Engineer: The target is an HTH hxlR-type domain-containing protein from the Asgard group, or possibly one domain of it: MMELDVTFFVRPAVWVVLKELSWGDRFEHDLSGKVEKEIDSTSMPFGEVADKLVGSEICYRFKGGEGNPYLTLTEKGWTITEKLLAIEDILKDWT

The starting binder is a 113-residue nanobody: QVQLQESGGGLVQAGGSLRLSCAASGNNFSRYAYGWYRQAPGKEREFVAAILVFGTTFYADSVKGRFTISRDNAKNTVYLQMNSLKPEDTAVYYCASLELGYWGQGTQVTVSS

Here is the predicted structure of the unmutated complex.
């Protein structure tokens, strides 16, 4: 639906979110807190990152109850995230 | 493409139990979230339960404490344990892959008094 270019995926906040989702189910509130702690606050706000990930079908937003939705990776999201993690592994292996 | 096949439905007395199974075909079962929905005659399909990729669960208020969703990634199967069944639980129960939007054909559950 929404298209994103490569420069979106080099943002540190995007990497934090996608890696966290590869390790466990996460409330959006918890992801927002992690991004705030790890990433400079002058970057794209977490809410915009999350909305772009959902709008591009990289993440699925599940509202199992009112107020605090979960994010989960879609098939497209897993494909992208695995490639990002593979880049990280390659860099570690060449040290 | 994912195919979903429900089983385990049937006729049961009020207060009884049933366990529904949903066998998923295709690769990458462990990477997806699944849910159970139900539809009674003349009613709209309603959410019953969901289980996310890492095991977080959600339930409709009407089934909390009585139904348990689970998954077995080694068997590519999602379960719905239904206890303390009531006549109002009578419906066709559908398994679904939440992100992919695939549905099974459904299994009938009938709870008699």
């Amino acid at each position: 639906m929404m298209e994103l270019d490569v420069t979106f995926f080099v943002r540190p906040a995007v990497w934090v979110v996608l890696k966290e989702l590869s390790w466990g189910d996460r409330f959006e509130h918890d992801l927002s807190g992690k991004v705030e702690k790890e990433i400079d606050s002058t970057s794209m706000p977490f809410g915009e990152v999350a909305d772009k990930l959902v709008g591009s079908e990289i993440c699925y937003r599940f509202k199992g109850g009112e107020g605090n939705p979960y994010l989960t990776l879609t098939e497209k999201g897993w494909t992208i995230t695995e490639k990002l993690l593979a880049i990280e592994d390659i860099l570690k292996d060449w040290t | 493409q994912v195919q979903l096949q429900e089983s385990g439905g049937g006729l049961v007395q009020a207060g009884g139990s049933l366990r529904l199974s949903c066998a998923a075909s295709g690769n990458n079962f462990s990477r997806y979230a699944y849910g159970w929905y139900r539809q009674a005659p003349g009613k709209e399909r309603e959410f019953v339960a969901a289980i996310l990729v890492f095991g977080t669960t959600f339930y409709a208020d009407s089934v909390k404490g009585r139904f348990t969703i689970s998954r077995d990634n080694a068997k590519n199967t999602v379960y719905l344990q239904m206890n303390s069944l009531k006549p109002e639980d009578t419906a066709v129960y559908y398994c679904a892959s939440l992100e992919l939007g695939y549905w099974g054909q459904g299994t009938q559950v009938t709870v008699s008094s």

Where is the site?

Analyst: Numbering each chain sequentially, with no antibody scheme, it spans the target's helical residues Leu21, Ser22, Trp23, Glu75, Trp78 and Glu82, strand residues Tyr60, Phe62, Tyr70 and Thr72, and loop residues Gly24, Asp25, Gly64 and Gly65. All structures and outcomes here are computed, and none is measured in a lab. Each trial is compared with the parent, the best design so far.

Engineer: The first trial changes Phe58 to Asn in the binder's CDR2. The starting design has no reliable pose, so the phenylalanine has no known contacts. Is predicted affinity better?

Analyst: Yes, far better, and this becomes the parent. Asn58 hydrogen bonds to the backbone of target Gly65. A small amide may suit that loop better than a ring that cannot make such a bond.

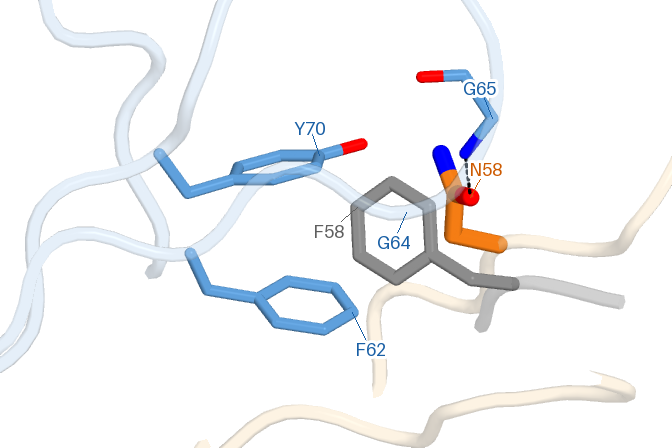
Phe58 to Asn near target Phe62, Gly64, Gly65 and Tyr70, with old side chains gray, new ones orange and target residues blue in all close-ups. These views use one predicted model apiece and draw its polar contacts as dashes; a bond that most other predictions lack is treated as absent in the text.

Engineer: Binder Phe54, in CDR2, rests against target Ser22, Trp23, Gly24, Asp25 and Trp78, and its backbone bonds to Asp25. Does predicted binding drop with Phe54 to Leu?

Analyst: Yes, sharply, and Phe54 stays. The variant has no dependable pose. Leucine is also hydrophobic, but probably lacks the broad, flat face needed beside two tryptophans.

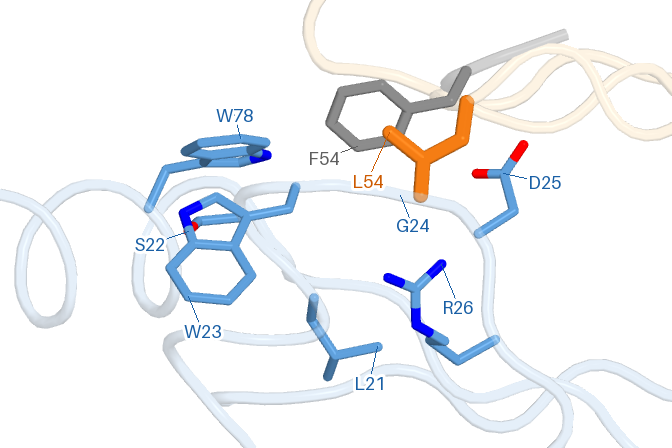
Phe54 to Leu, overlaid on the parent's pose, near target Ser22 to Asp25 and Trp78.

Engineer: In CDR3, Glu99 lies against target Tyr60 and Thr74 and hydrogen bonds to the backbone of Glu75. Should Glu99 to Asp bind worse than the parent?

Analyst: No, it should bind better, so it carries forward. Asp99 keeps only the Tyr60 contact. Binder Leu52 also loses its packing with target Phe62, and binder Leu98 its backbone bond to Tyr60. These losses don't explain the gain, though a shorter side chain might hold its charge farther from the acidic Glu75.

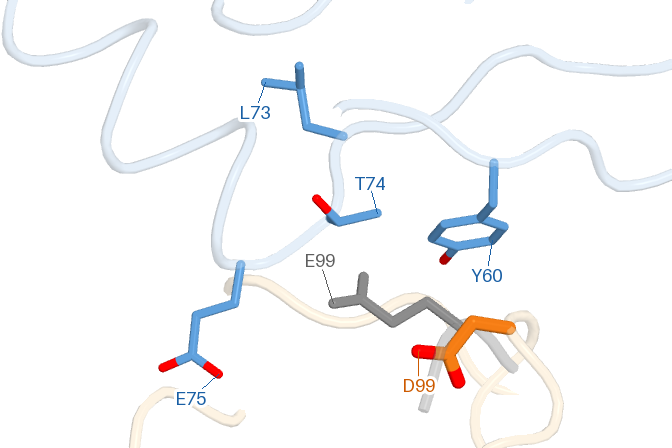
Glu99 to Asp near target Tyr60, Leu73, Thr74 and Glu75.

Engineer: Asn28, in CDR1, hydrogen bonds to target Glu75. Is predicted binding gained or reduced with Asn28 to Arg?

Analyst: Neither; it's about unchanged, and the parent keeps Asn28. The arginine only grazes target Glu75 and Thr79. It forms no salt bridge, which may be why the complementary charge brings no benefit.

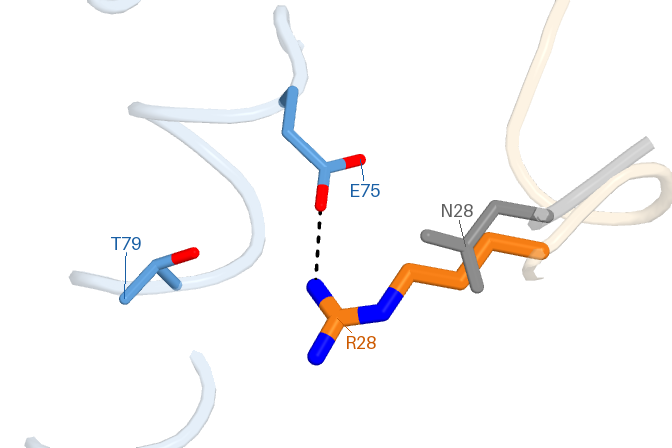
Asn28 to Arg near target Glu75 and Thr79.

Engineer: Val53, in CDR2, hydrogen bonds through its backbone to target Asp25. Does Val53 to His raise, lower or preserve modelled binding?

Analyst: It lowers it greatly, leaving no trustworthy pose, so Val53 remains. Histidine has the same backbone groups, so its larger, polar ring may crowd the interface or disturb the loop that presents them.

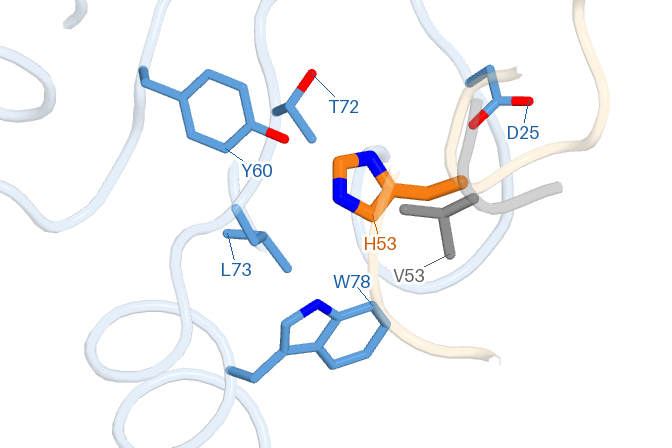
Val53 to His, overlaid on the parent's pose, near target Asp25, Tyr60, Thr72 and Trp78.

Engineer: Its neighbor Leu52 sits against target Asp25 and Tyr70. Is the Leu52 to Ala variant expected to bind more tightly?

Analyst: No, predicted binding is much weaker, and the change is dropped. No clear pose emerges. A lone methyl group probably cannot fill the space leucine occupies beside Tyr70.

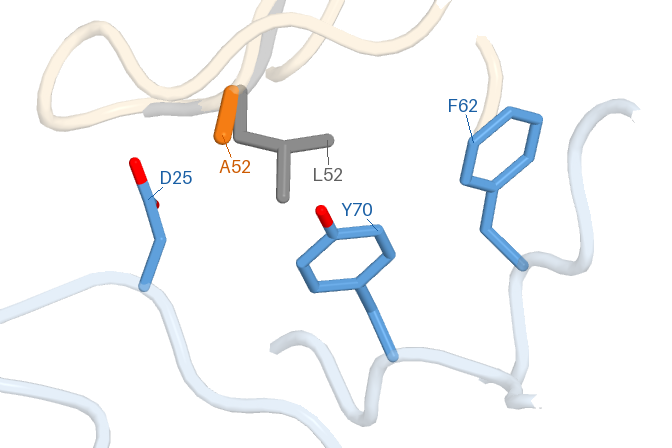
Leu52 to Ala, overlaid on the parent's pose, near target Asp25, Phe62 and Tyr70.

Engineer: Does Leu52 to Tyr, replacing that same contact with target Asp25 and Tyr70, give better predicted affinity?

Analyst: No, far poorer, so leucine stays. The pose is again uncertain. Aromatic rings can pack well together, but this space may be too confined for another one.

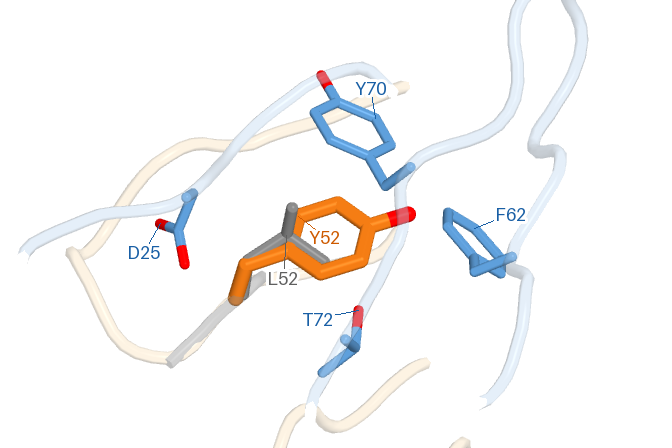
Leu52 to Tyr, overlaid on the parent's pose, near target Asp25, Phe62, Tyr70 and Thr72.

Engineer: Back at Val53, with its backbone bond to target Asp25, does modelled binding drop with Val53 to Thr?

Analyst: Yes, steeply, and the parent stands. The variant cannot be placed with confidence. Threonine nearly matches valine in shape, so this parent may be sensitive to a hydroxyl replacing a methyl, but the contacts don't settle it.

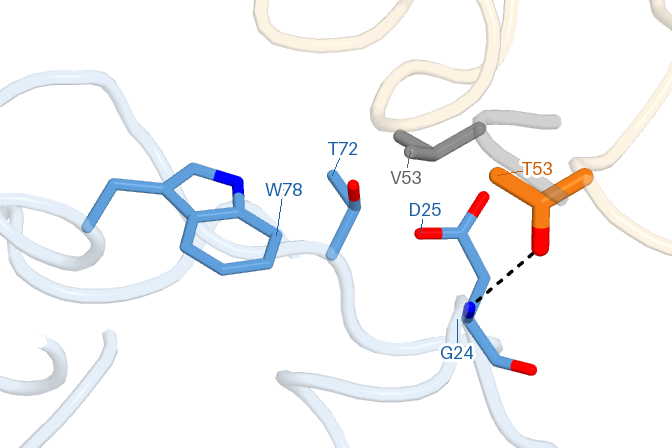
Val53 to Thr near target Gly24, Asp25, Thr72 and Trp78.

Engineer: Gly55, in CDR2, also makes a backbone hydrogen bond to target Asp25. Should Gly55 to Trp bind worse than the parent?

Analyst: No, it should bind about the same, and Gly55 is retained. Trp55 keeps the backbone bond and adds no contact. Its ring likely points away from the target, where bulk matters little.

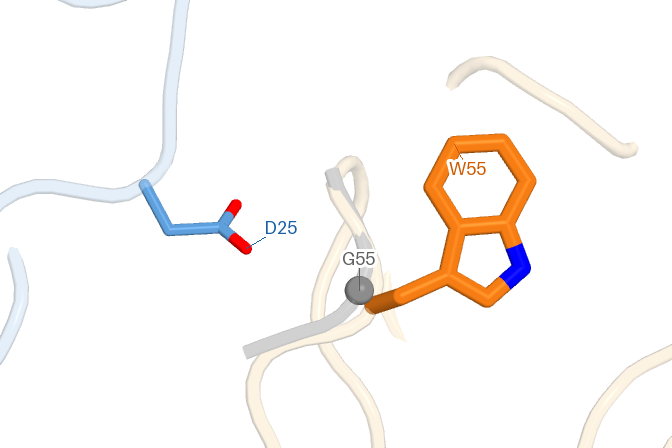
Gly55 to Trp near target Asp25.

Engineer: Leu52 still meets target Asp25 and Tyr70. Is predicted binding gained or reduced with Leu52 to Asn?

Analyst: Reduced, by a wide margin, and the change is discarded. There is no credible pose. Asparagine branches at the same carbon as leucine, but its polar amide is probably a poor substitute for hydrocarbon against Tyr70.

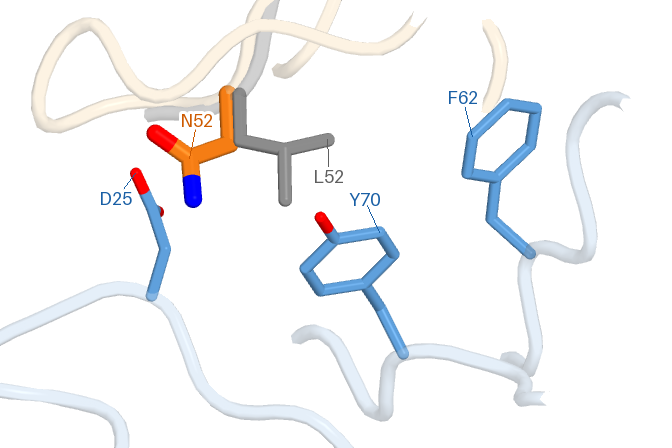
Leu52 to Asn, overlaid on the parent's pose, near target Asp25, Phe62 and Tyr70.

Engineer: In CDR3, Leu98 nestles against target Tyr60 and Phe62. Does Leu98 to Ala raise, lower or preserve computed binding?

Analyst: It lowers it heavily, so Leu98 stays. The pose becomes unreliable. Alanine is likely too short to cover these two aromatic rings on the target's strand.

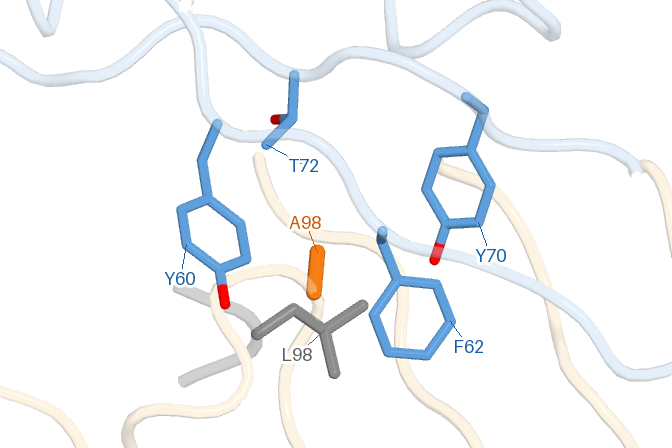
Leu98 to Ala near target Tyr60, Phe62, Tyr70 and Thr72.

Engineer: Tyr32, in CDR1, hydrogen bonds to target Glu75. Is the Tyr32 to Arg variant predicted to bind more tightly?

Analyst: Yes, more tightly, and it becomes the parent. Arg32 forms a salt bridge with Glu75, and binder Arg31 gains a backbone hydrogen bond to target Trp78. The charge pairing probably helps, with position 32 better placed for it than position 28.

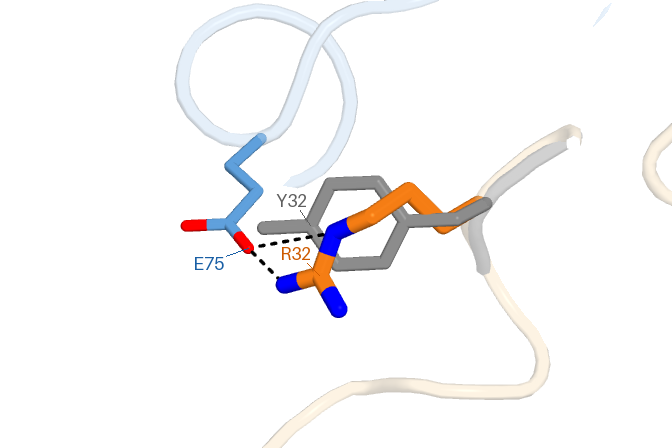
Tyr32 to Arg near target Glu75.

Engineer: In this parent, Val53 still bonds through its backbone to target Asp25. Does Val53 to Thr give better predicted affinity here?

Analyst: No, about equal affinity, and valine is kept. Thr53 preserves the backbone bond. The same change was very costly before Arg32 arrived, so the added CDR1 contacts may steady the pose enough to tolerate it. An outcome can depend on the parent.

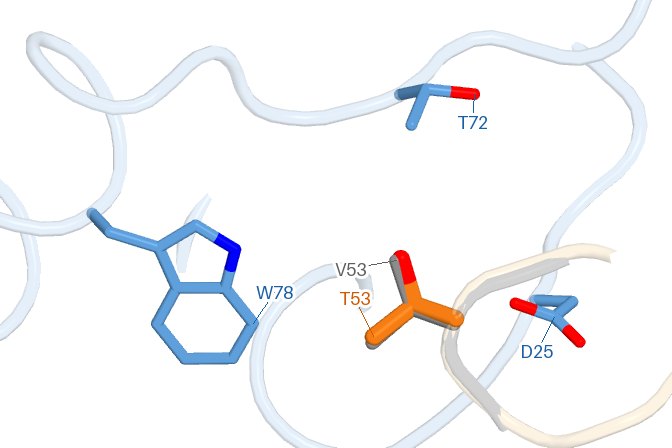
Val53 to Thr near target Asp25, Thr72 and Trp78.

Engineer: Leu52 rests on target Asp25 and Tyr70 in this parent too. Does modelled binding drop with Leu52 to His?

Analyst: Yes, severely, and the parent is unchanged. No firm pose remains. Histidine could in principle hydrogen bond to Asp25, but a flat, polar ring seems ill suited to the space leucine fills.

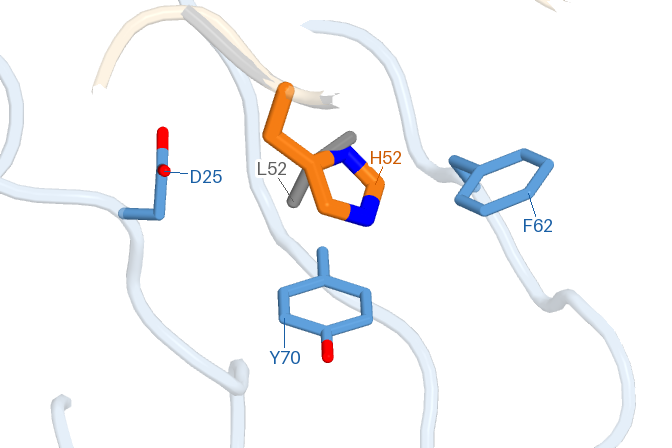
Leu52 to His, overlaid on the parent's pose, near target Asp25, Phe62 and Tyr70.

Engineer: At that same contact with target Asp25 and Tyr70, should Leu52 to Ile bind worse than the parent?

Analyst: Yes, it should bind far worse, so leucine remains. The pose is doubtful even though size and hydrophobicity are conserved. Isoleucine branches closer to the backbone, which suggests that this position depends on exact shape.

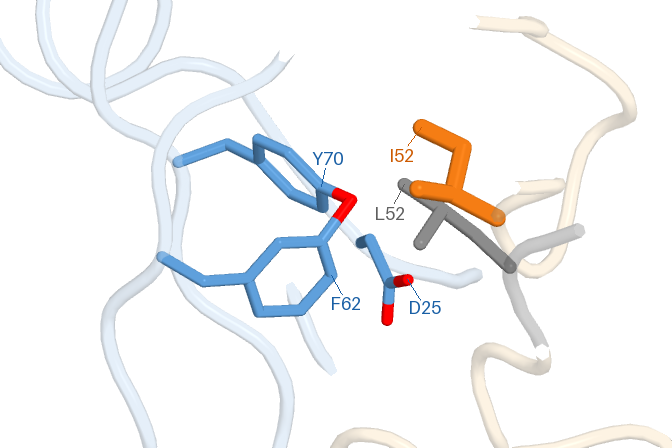
Leu52 to Ile near target Asp25, Phe62 and Tyr70.

Engineer: Phe54 still covers target Ser22 through Asp25 and Trp78, with its backbone bonded to Asp25. Is predicted binding gained or reduced with Phe54 to Ser?

Analyst: Greatly reduced, and Phe54 is kept. The variant has no convincing pose. Small, polar serine would leave most of that patch uncovered, which fits the leucine result in pointing to a need for a large ring.

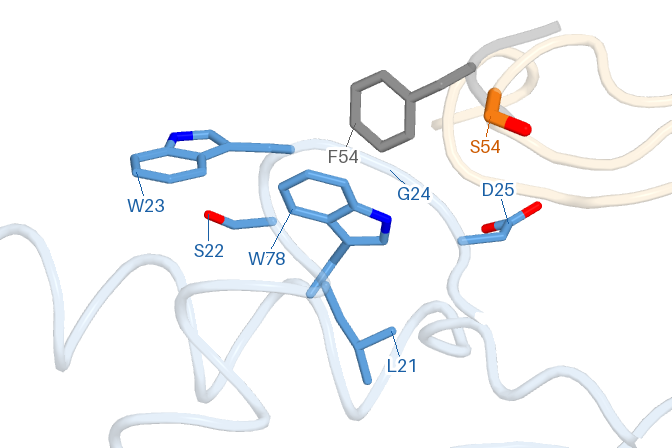
Phe54 to Ser near target Leu21 to Asp25 and Trp78.

Engineer: Which design comes out best overall?

Analyst: The one combining Phe58 to Asn, Glu99 to Asp and Tyr32 to Arg. It has a confidently modelled interface and is predicted to bind far better than the start, though real binding is unknown. Its sequence is: QVQLQESGGGLVQAGGSLRLSCAASGNNFSRRAYGWYRQAPGKEREFVAAILVFGTTNYADSVKGRFTISRDNAKNTVYLQMNSLKPEDTAVYYCASLDLGYWGQGTQVTVSS

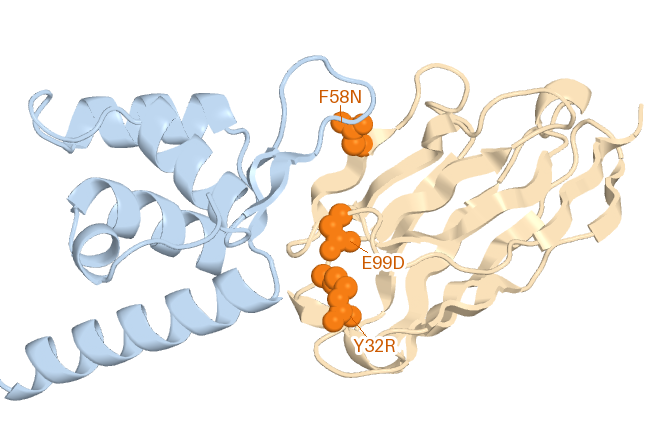
The final complex, with the target pale blue, the binder pale orange and the side chains that differ from the start as orange spheres.

Engineer: What does this target want from a binder?

Analyst: The predictions favor a CDR2 loop wrapped around target Asp25, with backbone hydrogen bonds from binder positions 53 through 56 and a side-chain bond from Thr56. Around it they favor closely fitted hydrophobic groups: Phe54's ring by target Trp23 and Trp78, Leu52 against Tyr70, and Leu98 over Tyr60 and Phe62. Binder Phe47 and Ala50 also meet Phe62, though neither is varied.

Polar contacts complete the interface. The predictions favor a small amide at binder position 58 for the target's Gly65 backbone, the shorter acid at 99, and arginine at 32 to pair with target Glu75. Binder Arg31, also unvaried, lies on Trp78 and forms a salt bridge with Glu82.

They argue against replacing Leu52, even with isoleucine, against shrinking Phe54 or Leu98, and against histidine at 53, where threonine is tolerated only once Arg32 is present. Arginine at 28 and tryptophan at 55 bring no predicted gain, which suggests that added charge or bulk needs a well-placed partner on the target.